# Side-chain requirements of a minibinder for a phenylacetic acid degradation-related protein

The target is a phenylacetic acid degradation-related protein from Actinomycetes, or possibly one domain of it.

Target sequence: MSVSVEGTYQPYQPVICRRVSDFDWVADALDSGVPWVHSSGVVVDEVEATRAVCRLPDRPELHNHVGGPHAAMIFGLAETASGAVGLAAFGATAERAVPLVVTSTIHYRALARGPLTAEAVLARPAAEVLAELDAGTRPEFTVDVTVRDGQGKDCATVTVVWTLKPVRDRASAPQGD

The site combines helical target residues, including W25, D28, A29, S32, L87 and A92, with loop residues such as D22 and E95. A 78-residue minibinder meets it mainly through helix 1 and strand 4.

Starting design: NMEAEFEEDGMDIKVKVTKEELDDGYIKYTAHVTAIYDGKTYKETATRIAPKNDPSARGKIIIAIYIAIHKIREIINN

The predicted pose of the binder on its target:
Amino acid sequence: MSVSVEGTYQPYQPVICRRVSDFDWVADALDSGVPWVHSSGVVVDEVEATRAVCRLPDRPELHNHVGGPHAAMIFGLAETASGAVGLAAFGATAERAVPLVVTSTIHYRALARGPLTAEAVLARPAAEVLAELDAGTRPEFTVDVTVRDGQGKDCATVTVVWTLKPVRDRASAPQGD
Amino acid sequence: NMEAEFEEDGMDIKVKVTKEELDDGYIKYTAHVTAIYDGKTYKETATRIAPKNDPSARGKIIIAIYIAIHKIREIINN
């Protein structure tokens, strides 16, 4: 048993997750479910139905050769923010579909310094993606991410394309799903 | 087994998580959620599967809890 104590969710939630939305569980799920999120120190500051904001701390061990955040850490921040949006919008489908990254594009727009924020926004309505899943297809959804420094300067823009891959029933061998 | 109680969206929620070992070194976690809303009781479950000793199992358990709560919200709102 990896979880064995009463109140595991409640102590976490009253201090961290009770603040503002139905989506407060997303931060905990990412920190507990993605070791890279935990080890990098990326935190979820805001989560809404189609939007999330994450923050990358300014730590020397995350720096590149000129004292700014390493390019891989900038991408990791953006991808994590896109995952937060995916959980908020589609986490309820986890019993019947697996979210997977298909492709990503990043453009580094400016030299980045200090702590960074990533604002991720779902590019099309979640209801359209869900309708496609319900129709038996393997839908894709795009999350658009803007990475900014502490002065609000755009440092990178990222698109992350995800898919929801339907999970097949273990008791059957479905054709063409 | 994990247990928790909290309030969310006017619901008084109790959660119990159980586990069952499966073949091939996997564990099935089941979230059992009971919610009391407007004097009525709602119960739902959801499952997630993870390998034994998966360091990210807690995140999957949290998702299972959310799914079960979401099922209850759908019932209340319809």

All structures and binding outcomes here are computational estimates, and none has been measured. Each variant is built on the best design so far, and all mutations are in the binder.

## 1. A46→L and K71→R

With A46→L and K71→R, the predicted hold on the target is much looser. A46, on strand 4, originally grazes target E95, and K71, on helix 1, forms a salt bridge with it. The variant has no reliable pose. Arginine keeps the charge, so crowding by leucine is plausible, but the mutations are not separated.

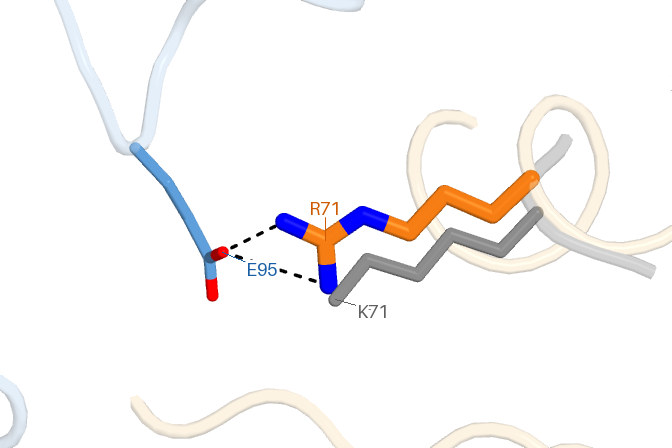
K71→R beside target E95, with the old side chain gray, the new one orange and target residues blue. In every panel, a dashed line is a polar contact in that particular model; the text goes by what most predictions agree on, which may be fewer bonds.

## 2. N1→S and I62→V

The binder with N1→S and I62→V is a far weaker predicted hit and finds no dependable placement. Terminal N1 has no steady contact, whereas I62 on helix 1 rests against target W25, D28 and A29. Altered packing there is the likelier cause, though unproven.

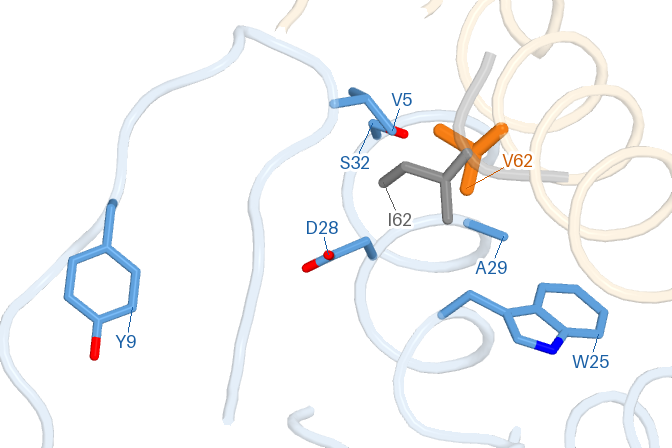
I62→V near target W25, D28 and A29.

## 3. I62→L

Against the best design so far, I62→L ranks far lower for predicted binding, with no credible pose. Leucine matches isoleucine in size but branches differently, suggesting that in this design the contact with target W25, D28 and A29 is sensitive to shape.

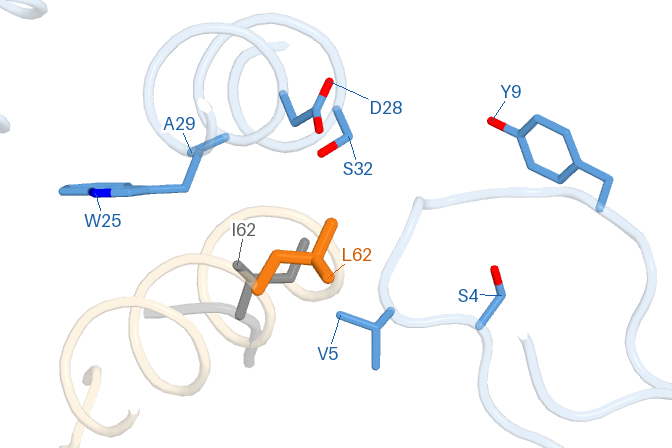
I62→L with target W25, D28, A29 and S32.

## 4. S56→N

When S56→N is modeled, the complex is greatly destabilized and cannot be placed reliably. The original loop serine lies against target G33. Glycine permits a close approach, which may leave too little room for asparagine's amide.

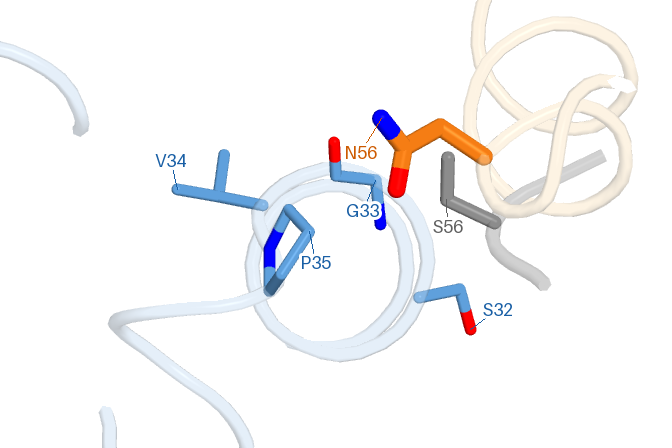
S56→N beside target S32, G33, V34 and P35.

## 5. R73→I

In silico, the affinity of R73→I is on par with the best design so far. The helix 1 arginine only brushes target D22. In a shifted pose, isoleucine meets target I16, as do binder D9, M11 and Y37. These contacts bring no net gain, and the starting design stays.

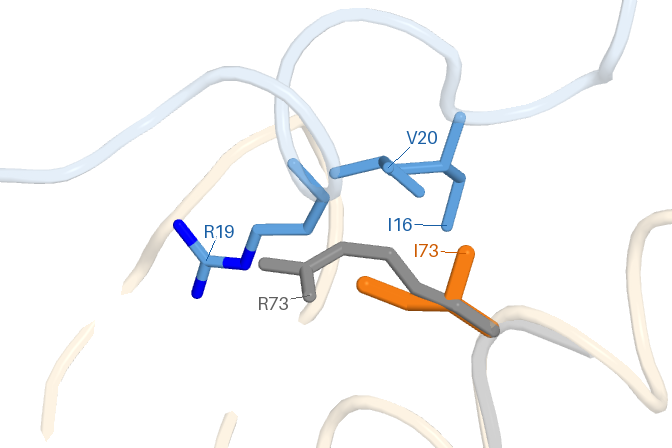
R73→I near target I16, R19 and V20, with the old binder laid onto the new pose.

## 6. A4→V and I62→V

Combining A4→V with I62→V greatly loosens the predicted hold and leaves no trustworthy pose. A4, on strand 1, has no steady target contact. Both variants containing V62 fare badly, which implicates the contact with target W25, D28 and A29, although valine is never tested alone.

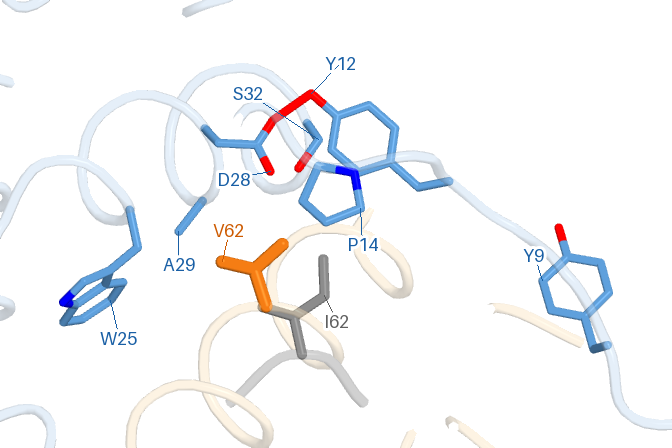
I62→V among target W25, D28, A29 and S32.

## 7. A4→L and A46→S

A4→L with A46→S gives a much weaker predicted hit, again without a settled placement. Serine adds a hydroxyl where alanine skims target E95, while leucine enlarges a residue with no steady contact and could disturb the binder's fold. Either may be responsible.

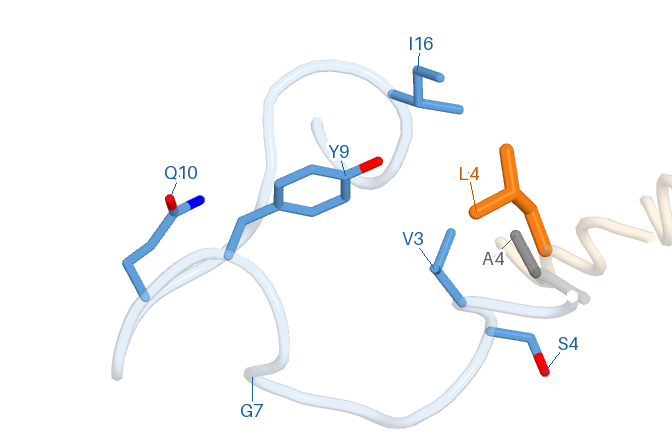
A4→L with target V3, S4, Y9 and I16.

## 8. A46→H

A46→H ranks far below the best design so far for predicted binding. The marginal contact with target E95 gives way to no reliable pose at all. This single mutation suggests that strand 4 cannot accommodate a bulky ring here.

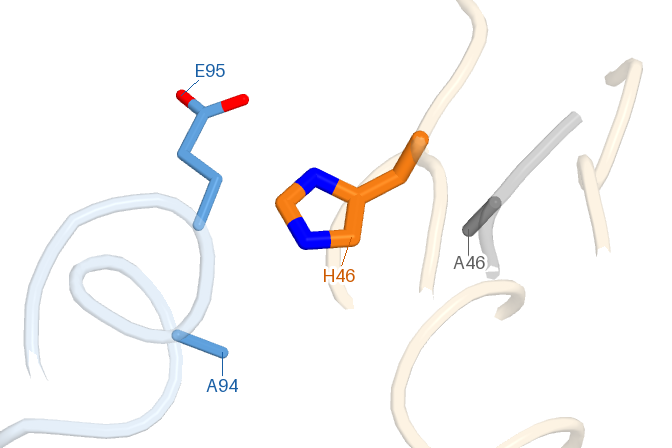
A46→H beside target A94 and E95.

## 9. A46→G

When A46→G is modeled, the complex is stabilized. Glycine still only grazes target E95, but the pose shifts: binder G59 gains a backbone hydrogen bond to target S32, while binder I67 leaves target A94. Removing the methyl may let the binder settle better, consistent with the poor results of all three variants with larger residues here. G46 is carried forward.

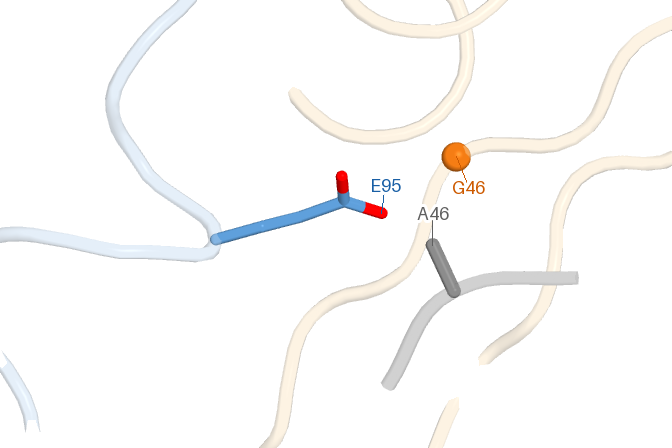
A46→G beside target E95.

## 10. D9→E and H70→K

With D9→E and H70→K, computed affinity declines relative to the best design so far. Loop residue 9 still holds a negative charge near target D22, and lysine replaces histidine against target A92. The pose shifts, and binder R58 gains a hydrogen bond to target S32. These contacts do not explain the decline.

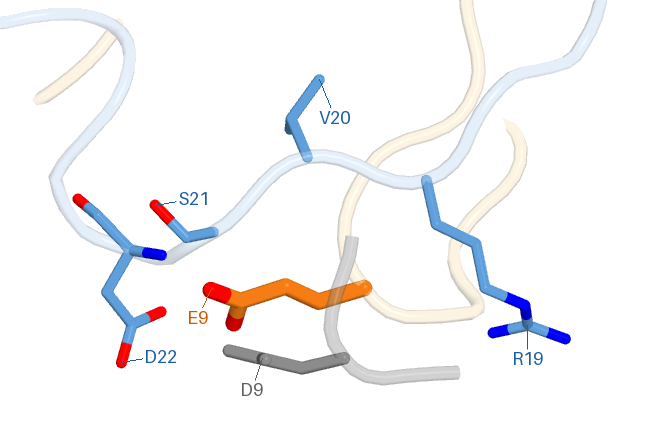
D9→E near target R19, V20, S21 and D22.

## 11. E8→I and Y66→H

E8→I together with Y66→H tightens the predicted hold. Loop residue E8 has no steady contact at this stage, whereas isoleucine lies along target V20, S21 and D22, a nonpolar residue plausibly suiting this partly acidic loop better. On helix 1, tyrosine touches target W25, G91 and A92; histidine gives up G91 but hydrogen-bonds to W25.

The pose also shifts, bringing binder M2 against target V3 and S4, and binder F6 against target M1. Neither mutation can be credited alone, and both are kept.

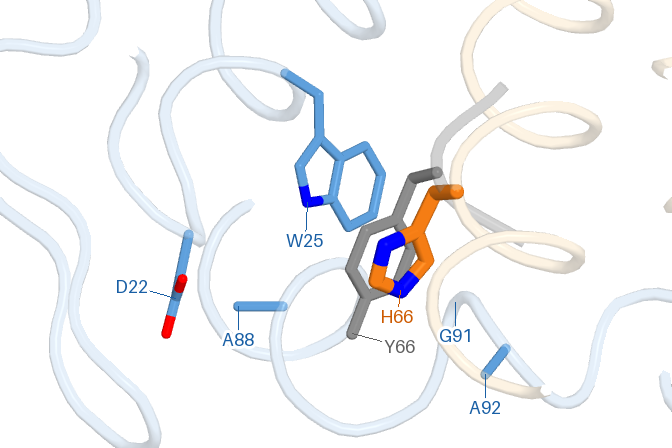
Y66→H with target W25, G91 and A92.

## 12. I67→V

The binder with I67→V is a predicted hit comparable to the best design so far. Valine preserves the helix 1 contacts with target A92 and E95, so the extra carbon seems dispensable. A shift in pose separates binder M2 from target V3 and S4, and binder I49 from target S172. I67 is retained.

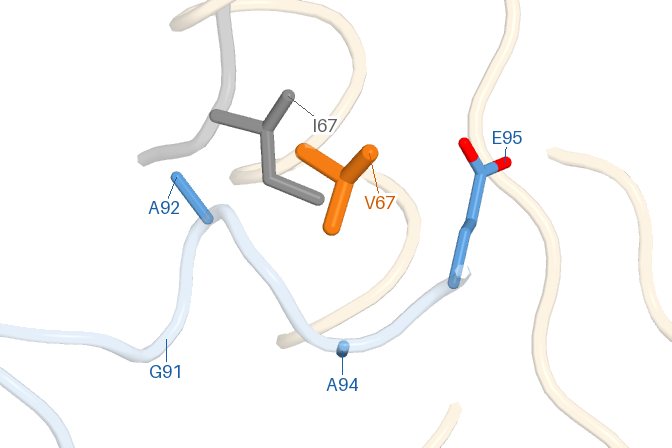
I67→V near target A92, A94 and E95.

## 13. I63→P and I67→L

The variant with I63→P and I67→L ranks far lower for predicted binding and has no dependable pose. Beforehand, I63 contacts target L87, and I67 contacts target A92 and E95. Proline may distort helix 1, or leucine may fit poorly; the pair cannot distinguish these explanations.

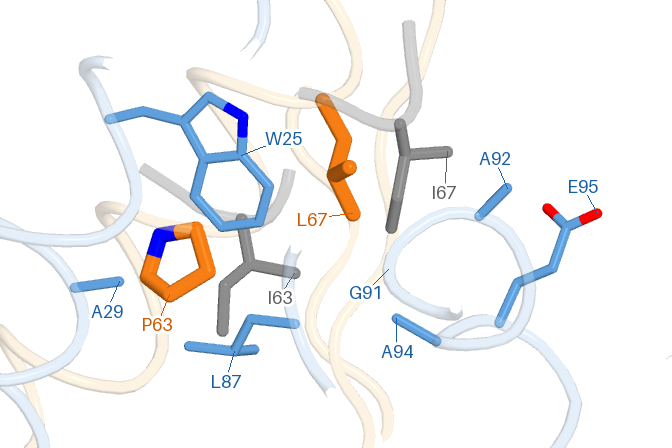
I63→P and I67→L with target L87, A92 and E95.

## 14. D9→S and I49→F

Modeling D9→S with I49→F stabilizes the complex. Serine replaces a like-charge encounter with target D22 by a hydrogen bond. On strand 4, phenylalanine trades isoleucine's contacts with target S172 and A173 for target R170, and aromatic rings often pair well with arginine. Binder E7 also reaches target R19, while binder R48 loses a salt bridge to target D177. Either mutation could account for the gain, and both are carried forward.

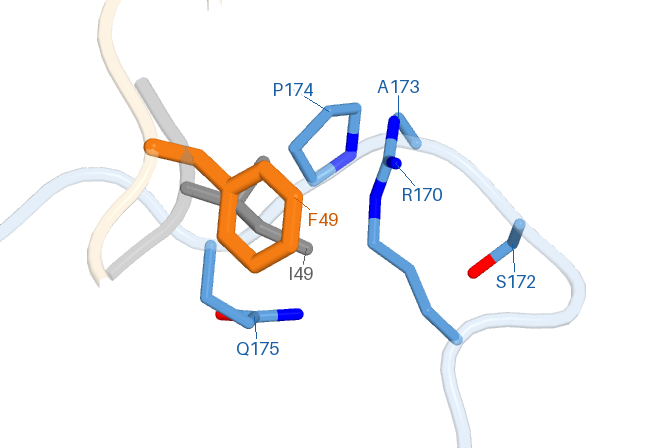
I49→F near target R170, S172 and A173.

## 15. E44→Q and I62→P

With E44→Q and I62→P, computed affinity matches the best design so far. Position 44, on strand 4, has no steady contact in either form. Proline keeps target D28 and A29 but loses W25. Binder R58 loses its salt bridge to target D28, and both R58 and G59 release target S32.

Meanwhile, binder S56, I63 and H66 gain target P35, A29 and G91, respectively, perhaps compensating. Isoleucine is therefore not indispensable in this later design, though neither mutation is adopted.

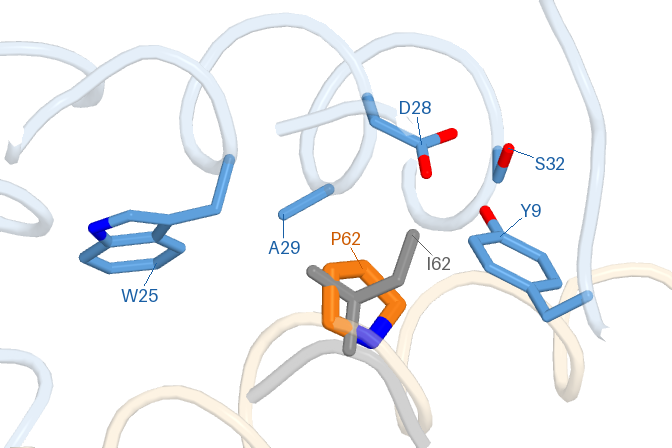
I62→P with target W25, D28, A29 and S32.

## 16. H66→R

H66→R loosens the predicted hold. Arginine still lies against target W25 and adds a hydrogen bond to the backbone of target D22, so the contacts alone do not explain the loss. A ring, as in histidine or tyrosine, may suit the tryptophan better than a long, flexible chain. H66 stays.

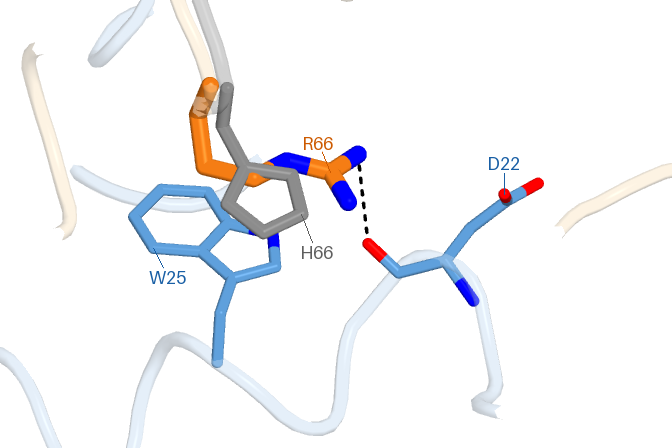
H66→R beside target D22 and W25.

## 17. R48→M and R73→K

R48→M with R73→K yields a predicted hit comparable to the best design so far. On strand 4, methionine still touches target A94 but cannot make arginine's hydrogen bond to its backbone. Lysine preserves the salt bridge that R73 now forms with target D22. Binder E7 loses target R19, and binder T47 loses a hydrogen bond to target E95. These interactions appear expendable here, and neither mutation is kept.

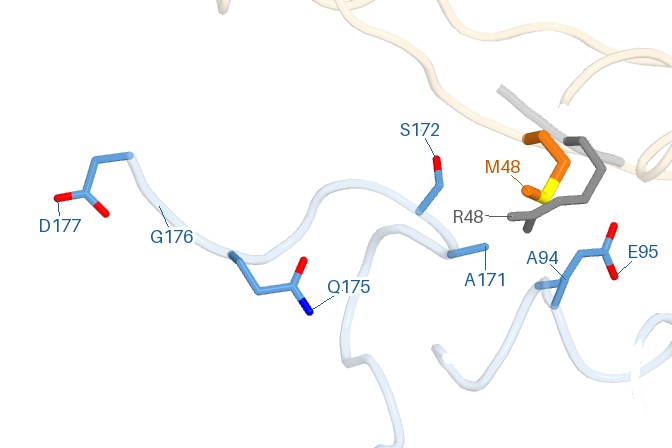
R48→M near target A94, E95 and D177.

## What the target favors

The best design overall is variant 14, carrying E8→I, D9→S, A46→G, I49→F and Y66→H. Its predicted binding is far better than the starting design's, and its interface is modeled with confidence.

Final design: NMEAEFEISGMDIKVKVTKEELDDGYIKYTAHVTAIYDGKTYKETGTRFAPKNDPSARGKIIIAIHIAIHKIREIINN

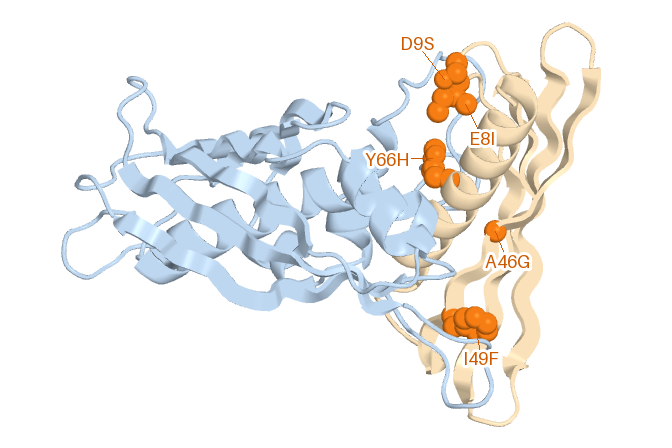
The final complex, with the target pale blue, the binder pale orange and side chains that differ from the start as orange spheres.

The predictions favor a largely nonpolar face on binder helix 1: I62 against target W25, D28 and A29, I63 against target L87, and isoleucine or valine at 67 against target A92. Histidine at 66 suits target W25 better than arginine. Around this face, binder R58, K71 and R73 form salt bridges with target D28, E95 and D22, respectively.

Small residues are favored at binder positions 46 and 56: glycine near target E95 and serine against target G33. Along the target's V20–D22 loop, the models prefer uncharged binder I8 and S9, and F49 supplies an aromatic partner for target R170, although each of these three arrives with a second mutation.

The predictions argue against bulk at binder positions 46 and 56, arginine at 66 and, more tentatively, acidic residues near target D22. Seemingly conservative replacements of I62 also warrant caution: variants with leucine or valine fare badly in the starting design, even though one with proline is tolerated later.